Q: How can a small helical protein grip a surface where oily side chains lie among positive charges? The target is Puccinia POP5, a subunit of ribonucleases P and MRP.

Target sequence: MVRFKNRYLLIQLIYGPRENIAANAPANLRLNEKHLIDLIRSSIQLNFGSLGAGEAGADLNIKYYSPTTSNVILRCKRDQVSKVRASLLFITQINPQIPVIFNVIHVSGTIRKTQSFLIDWDRQQMLGSHHINPPSEQSLKTHFDQIAELEP

Starting binder, 91 residues: DEAEEKFEELKEMMERVMNKGLAAFEETIELWAKKKDKEERPRILRIYIKDIIRLMMWMKRMLKEAAKEDDDDDDDDDDDDFEELEEELEQ

In silico complex, binder last:
Amino acid sequence: MVRFKNRYLLIQLIYGPRENIAANAPANLRLNEKHLIDLIRSSIQLNFGSLGAGEAGADLNIKYYSPTTSNVILRCKRDQVSKVRASLLFITQINPQIPVIFNVIHVSGTIRKTQSFLIDWDRQQMLGSHHINPPSEQSLKTHFDQIAELEP
Amino acid sequence: DEAEEKFEELKEMMERVMNKGLAAFEETIELWAKKKDKEERPRILRIYIKDIIRLMMWMKRMLKEAAKEDDDDDDDDDDDDFEELEEELEQ
Repeated sequence: MVRFKNRYLLIQLIYGPRENIAANAPANLRLNEKHLIDLIRSSIQLNFGSLGAGEAGADLNIKYYSPTTSNVILRCKRDQVSKVRASLLFITQINPQIPVIFNVIHVSGTIRKTQSFLIDWDRQQMLGSHHINPPSEQSLKTHFDQIAELEP
Repeated sequence: DEAEEKFEELKEMMERVMNKGLAAFEETIELWAKKKDKEERPRILRIYIKDIIRLMMWMKRMLKEAAKEDDDDDDDDDDDDFEELEEELEQ
């Protein structure tokens, strides 16, 4: 039996400073999930051609995205990880001229290890930062329940 | 003949990928050059340098695998490259 393995990339989106963004930039700087997957697939196709985009993009799946924490879990095939990471590196800005970095902070072969890492990561960020609008207890429960219930 | 065509396609792809990596690095330097925090810019550049090194090691591995039909004698120990390089960078 061929063990077809997936890899889960935990990605932190880092946006550049506001002063580098045009004054007319949309107030909504956060990507939605559709825009995010399209951006990644377009980078793969631009840099690796239509064959590469077919191989990597067909199995590419966002398993988790929180605009509030700017964290993403991206699933891809094991043999496509390097191509996908390269394509993330090549994305330097959101059009027009909004700097962004796709910082891969964790790679694992199982969704369970990725979930554990992300939960710990989010706890550290929530403990280490004071927020203007603190989340409710229900919002926190929903947040961590969603992470804990991700499918592979 | 077909082997020559596949090798040339691989070479062209790798040149394109390397040029894209260098271009992305230059853009990152320009886009983040106006960072106010002196500590944040070096952190961002370290993230990028680590990823570029990972890209270069991946390209080295692809070239080596493409050449295996011509030279398959001493390839058994080359697969530990990424982990060793990362350890050296963390020192």

A: It has to cover the nonpolar patches without stranding buried charges or polar groups. All structures and binding effects here come from prediction, not laboratory measurement. Each trial is compared with the reference, the best design so far.

Q: Classify the predicted effect of L31I, R54G and L55M on affinity: enhancing, neutral or detrimental?

A: Strongly detrimental. Binder L31 normally rests against target T92, Q93 and P99, and binder R54 lies unfavorably near the like-charged target R85. Glycine removes that charge but may loosen helix 2. The variant has no reliable placement, so the cause is uncertain.

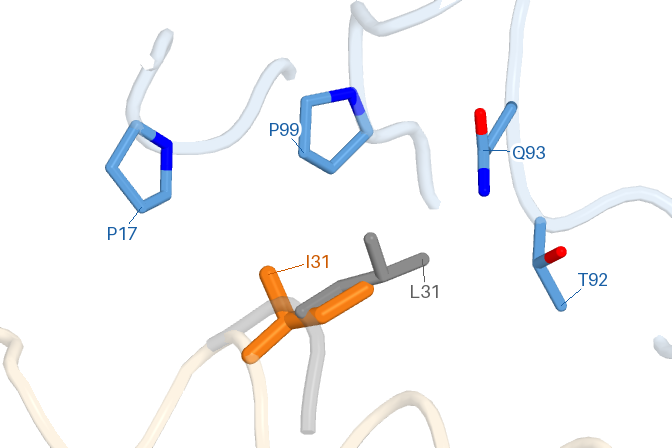
L31I near target T92, Q93 and P99, with the old side chain gray, the new one orange and target residues blue. The close-ups each come from a single predicted structure, whose polar contacts are dashed; only those that persist from model to model count as bonds in the text.

Q: Do E40R, R43F and R54W improve predicted binding, or are they a liability?

A: They improve it greatly, and this becomes the reference. On helix 2, W54 replaces the repelling arginine with a broad ring against target S82, R85 and A86. Binder F43 settles onto target I14, which the old arginine only grazed, while binder R40 just brushes target P17. Less repulsion and more nonpolar burial probably both help, though no change is isolated.

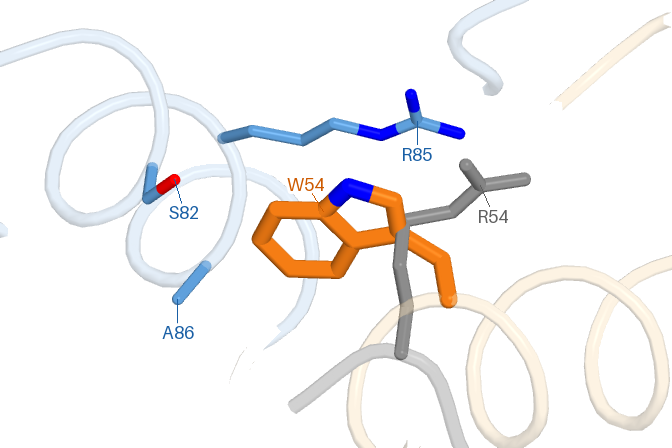
R54W beside target S82, R85 and A86.

Q: Describe how predicted affinity responds to L31V, W32A and D75E.

A: It falls sharply. Binder W32, on helix 1, spans target I14 to P17 and P99 to I101, and neither alanine nor the neighboring valine holds on. The binder moves, and its loop residue 75 loses a backbone hydrogen bond to target R78.

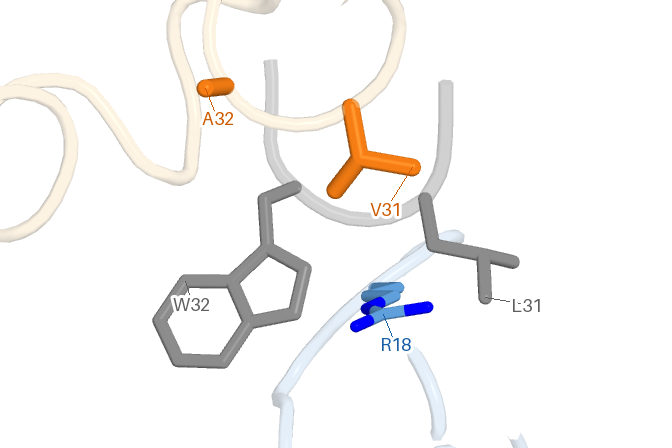
W32A and L31V near target R18, with the old binder laid onto the new pose.

Q: Tell me whether the W32A, I47V and W54F variant is expected to gain or lose affinity.

A: It loses a great deal, and cannot be placed with confidence. Both tryptophans shrink, as does binder I47, which meets target I101 and N103. Too little nonpolar bulk is a plausible cause.

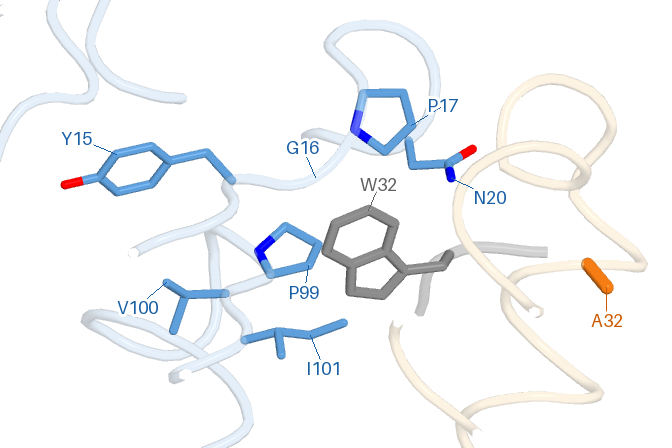
W32A near target Y15, P99 and I101, with the variant laid onto the earlier pose.

Q: Do R16H, G21S and I47V undermine the reference's predicted binding?

A: No, they build on it, and all are carried forward. Where arginine only skimmed target N47, binder H16 hydrogen-bonds to its backbone and leans on target F48, a pairing suited to a polar ring. Binder S21, like glycine, hardly reaches target L89 and F90. Binder V47 keeps target I101 but releases N103, so valine here need not be harmful. The binder also resettles, bringing its M13 against target S82 and K83.

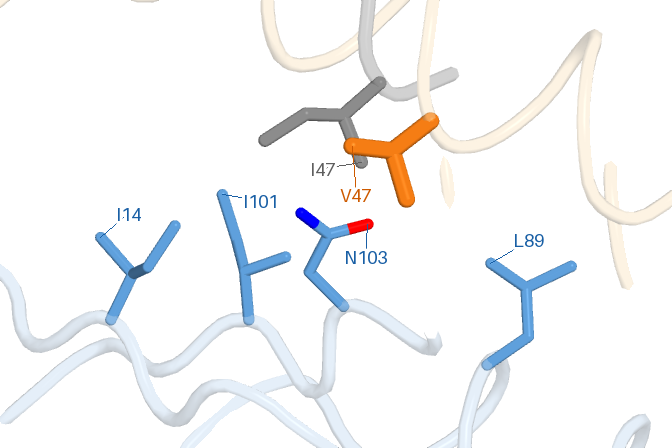
I47V near target I101 and N103.

Q: Is modelled binding worse or better with T28Q, L31V and D75E?

A: Worse. Binder Q28 improves on threonine's faint contact by hydrogen-bonding to the backbone of target V100, but the shorter V31 trades target T92 and Q93 for P17. Binder position 75 stays unengaged. As the binder shifts, its M13 and H16 lose packing, which may outweigh the new bond.

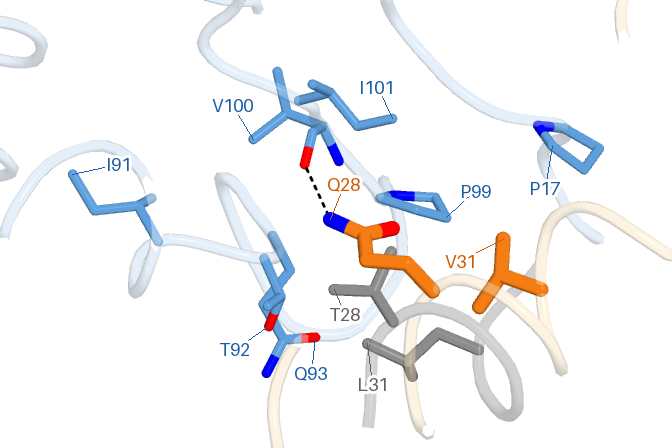
L31V and T28Q near target T92, P99 and V100.

Q: How would you classify the predicted effect of T28Q, W32A and L55A?

A: Strongly detrimental. Binder Q28 again reaches target V100, but A32 abandons the tryptophan's patch, and binder A55 keeps target S82 while losing A86. A hydrogen bond apparently cannot repay so much lost packing.

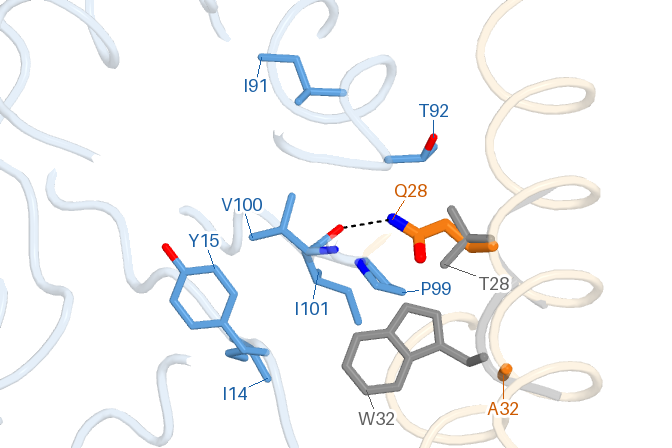
W32A and T28Q near target I14, V100 and I101.

Q: Are I44N, V47F and F82S predicted to help, or to be a liability?

A: A major liability, with no dependable bound structure. Binder I44 and V47 both cover target I101, where asparagine may be too polar and phenylalanine too large. Serine also removes the binder's ring from target R7.

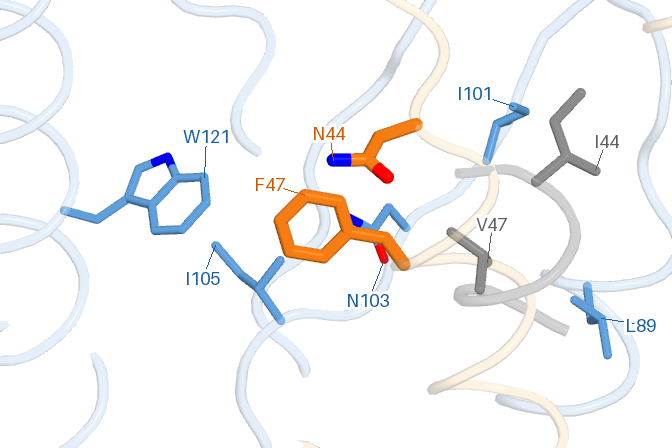
V47F and I44N near target I101 and N103, with the variant laid onto the earlier pose.

Q: Describe predicted affinity after K20V, L31M and D37K.

A: It drops steeply. Binder V20 still meets target F90 but cannot make lysine's hydrogen bond to target N47. Binder M31 loses target Q93, and K37 in the binder's loop leaves target P17.

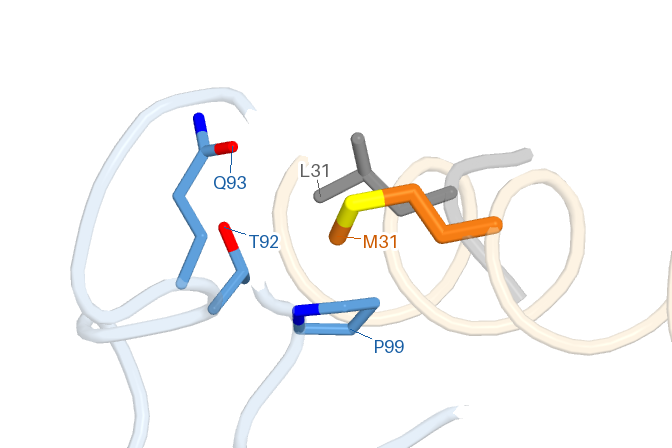
L31M beside target T92, Q93 and P99.

Q: Does the W32A, W54F and D78A variant gain or lose predicted affinity?

A: It loses affinity. Binder A32 again disengages, and A78 on helix 3 forfeits salt bridges to target R7 and R78. Binder F54 stays against target R85, exchanging V81 and V107 for S82 and A86. The contacts do not explain why this loss is milder than in earlier W32A trials.

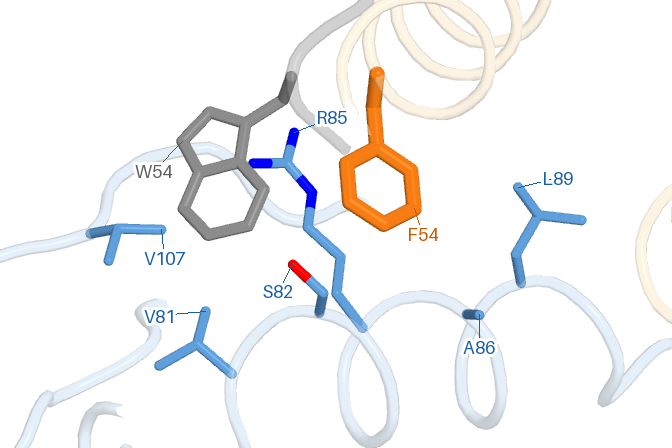
W54F among target V81, S82, R85 and A86.

Q: Are K20F, L31Y and W32Q expected to undermine what the reference does well?

A: Yes, severely. Binder F20 keeps target F90 but loses N47, and binder Y31 leaves target T92 and Q93 for G16 and P17. Binder Q32 bonds to the backbone of target Y15 and touches I101, yet covers much less than tryptophan, suggesting that breadth matters here.

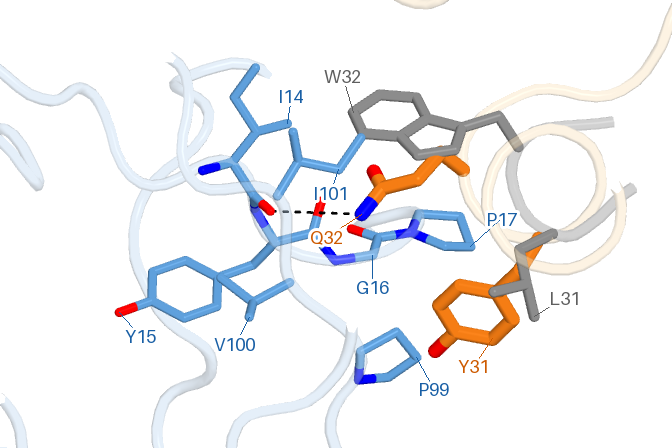
W32Q and L31Y near target Y15, P99 and I101, with the old binder laid onto the new pose.

Q: Is computed binding worse or better with M13V, W54Q and D78W?

A: Much worse. Binder V13 no longer reaches target F48, S82 or K83. Binder Q54 retains target R85 but not the oily V81 and V107, and tryptophan replaces the salt bridges of binder D78 with no lasting contact.

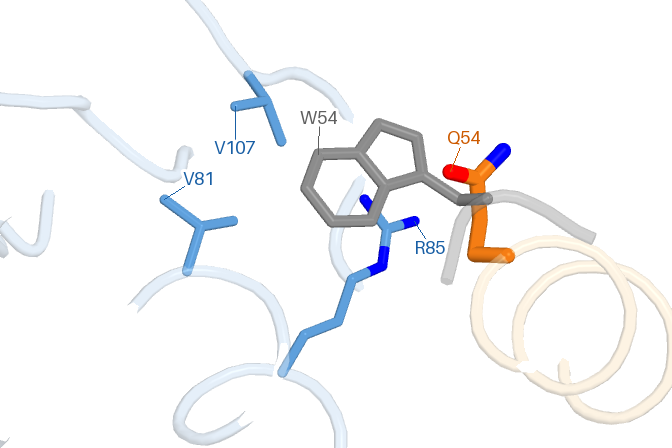
W54Q near target V81, R85 and V107.

Q: Classify the predicted effect of H16Q, E27P and E83D.

A: Strongly detrimental. Binder Q16 loses target F48 and only skims N47. Proline removes the hydrogen bonds from binder E27 to target T92 and Q93, and may distort helix 1. Binder D83 keeps its charge but loses the salt bridge to target K113, perhaps for lack of reach.

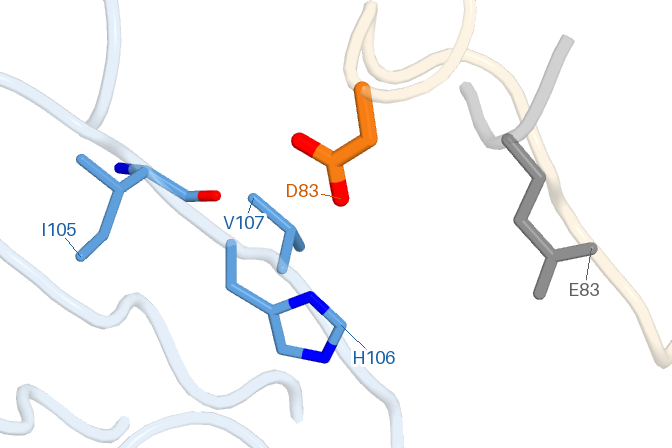
E83D near target H106 and V107, with the old binder laid onto the new pose.

Q: Do D37E, R40Q and D51H improve modelled binding, or are they a liability?

A: A serious liability. Binder H51 still touches target L89 but lacks aspartate's salt bridge to target R85, a likely cost. Binder E37 leaves target P17, and binder Q40 loses arginine's slight contact with target I14.

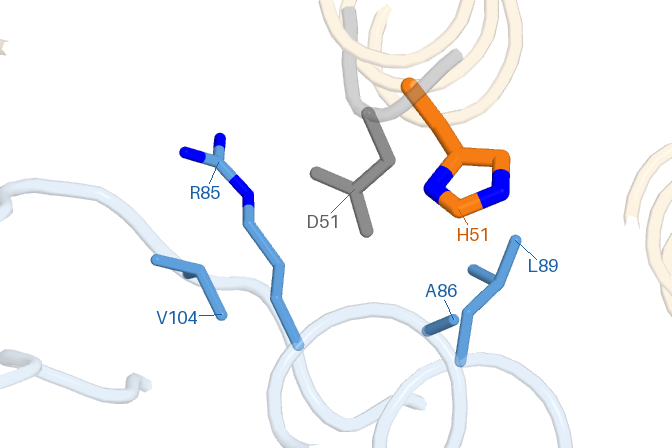
D51H near target R85 and L89.

Q: Describe what H16Y, Y48D and D78Y do to predicted affinity.

A: It plunges, and no trustworthy complex emerges. Binder Y48 covers target L89 and bonds to its backbone, so aspartate would put a charge by an oily surface. The new tyrosines also replace binder H16, which holds target N47 and F48, and the salt-bridging binder D78.

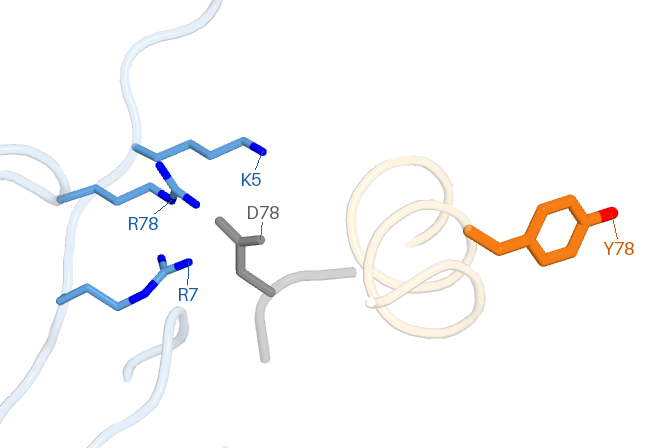
D78Y near target K5, R7 and R78, with the variant laid onto the earlier pose.

Q: Tell me whether L55A, E65T and D78L bring a predicted gain or loss.

A: A large loss. Binder A55 lets go of target S82 and A86. Without binder E65 and D78, the salt bridges to target R7 and R78 vanish, probably leaving that positive patch poorly matched.

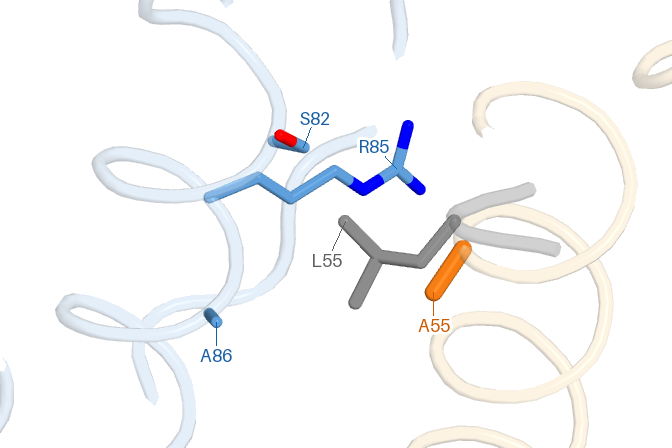
L55A near target S82, R85 and A86.

Q: Do M13S, V17Y and K35H undermine the reference's predicted binding?

A: Yes, badly. Binder Y17 gains target F48 and F90 where valine made little contact, but binder S13 gives up methionine's packing. Binder H35 stays by target P17 and P99 and adds E19, yet loses lysine's bond to the backbone of target Q97.

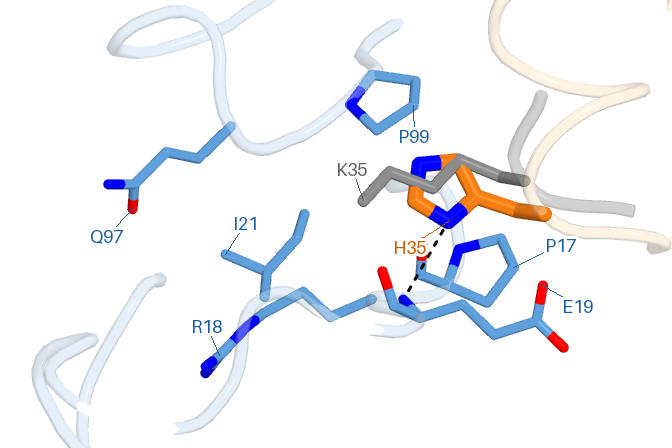
K35H near target P17, E19, Q97 and P99.

Q: Is predicted binding worse or better with K35R, L55A and W58Y?

A: Far worse. Binder R35 keeps the bond to target Q97 and adds one to the backbone of P17, though it leaves P99. Binder A55 disengages, and Y58 trades target R78 and V81 for S82. Thinner packing along helix 2 may be responsible.

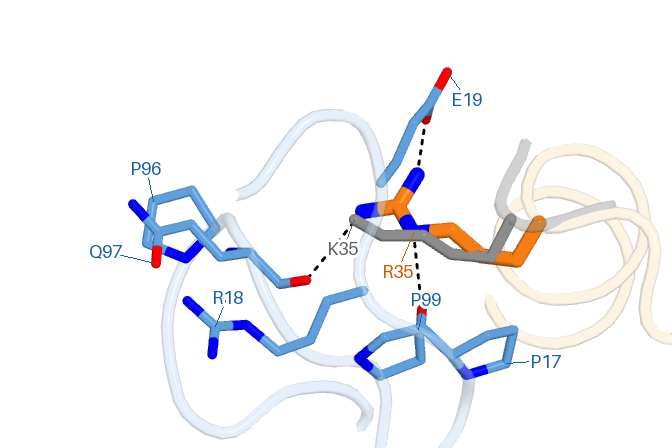
K35R near target P17, Q97 and P99.

Q: Which design comes out best?

A: The one carrying R16H, G21S, E40R, R43F, I47V and R54W, with a confidently modelled interface and far better predicted binding than the start.

Final sequence: DEAEEKFEELKEMMEHVMNKSLAAFEETIELWAKKKDKERRPFILRVYIKDIIWLMMWMKRMLKEAAKEDDDDDDDDDDDDFEELEEELEQ

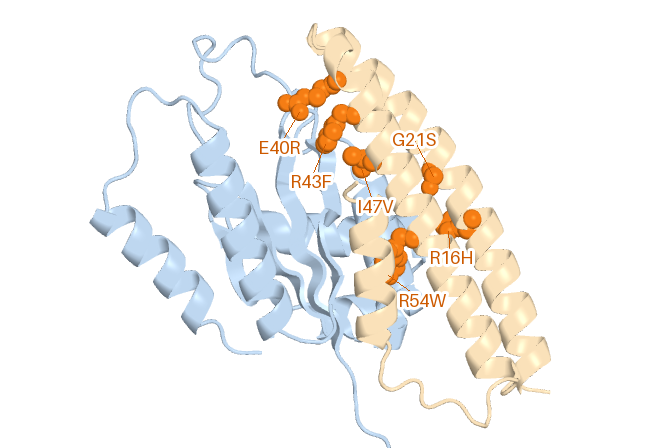
The final complex, with the target pale blue, the binder pale orange and side chains that differ from the start as orange spheres.

Q: What does this target want from a binder?

A: Changes came in groups, so individual roles are inferred. The predictions favor broad aromatics at binder positions 32 and 43, around target I14 and I101, and at 48, 54 and 58, along the target helix bearing R85 and L89. Nonpolar binder M13, L31, I44, V47 and L55 fill in around them. Binder H16, K20, E27 and K35 supply hydrogen bonds, while acids at binder 51, 65, 78 and 83 pair with target R85, R78, R7 and K113.

The predictions argue against shrinking the tryptophans, removing those acids, putting proline in helix 1 or accepting a new hydrogen bond at the price of broad packing.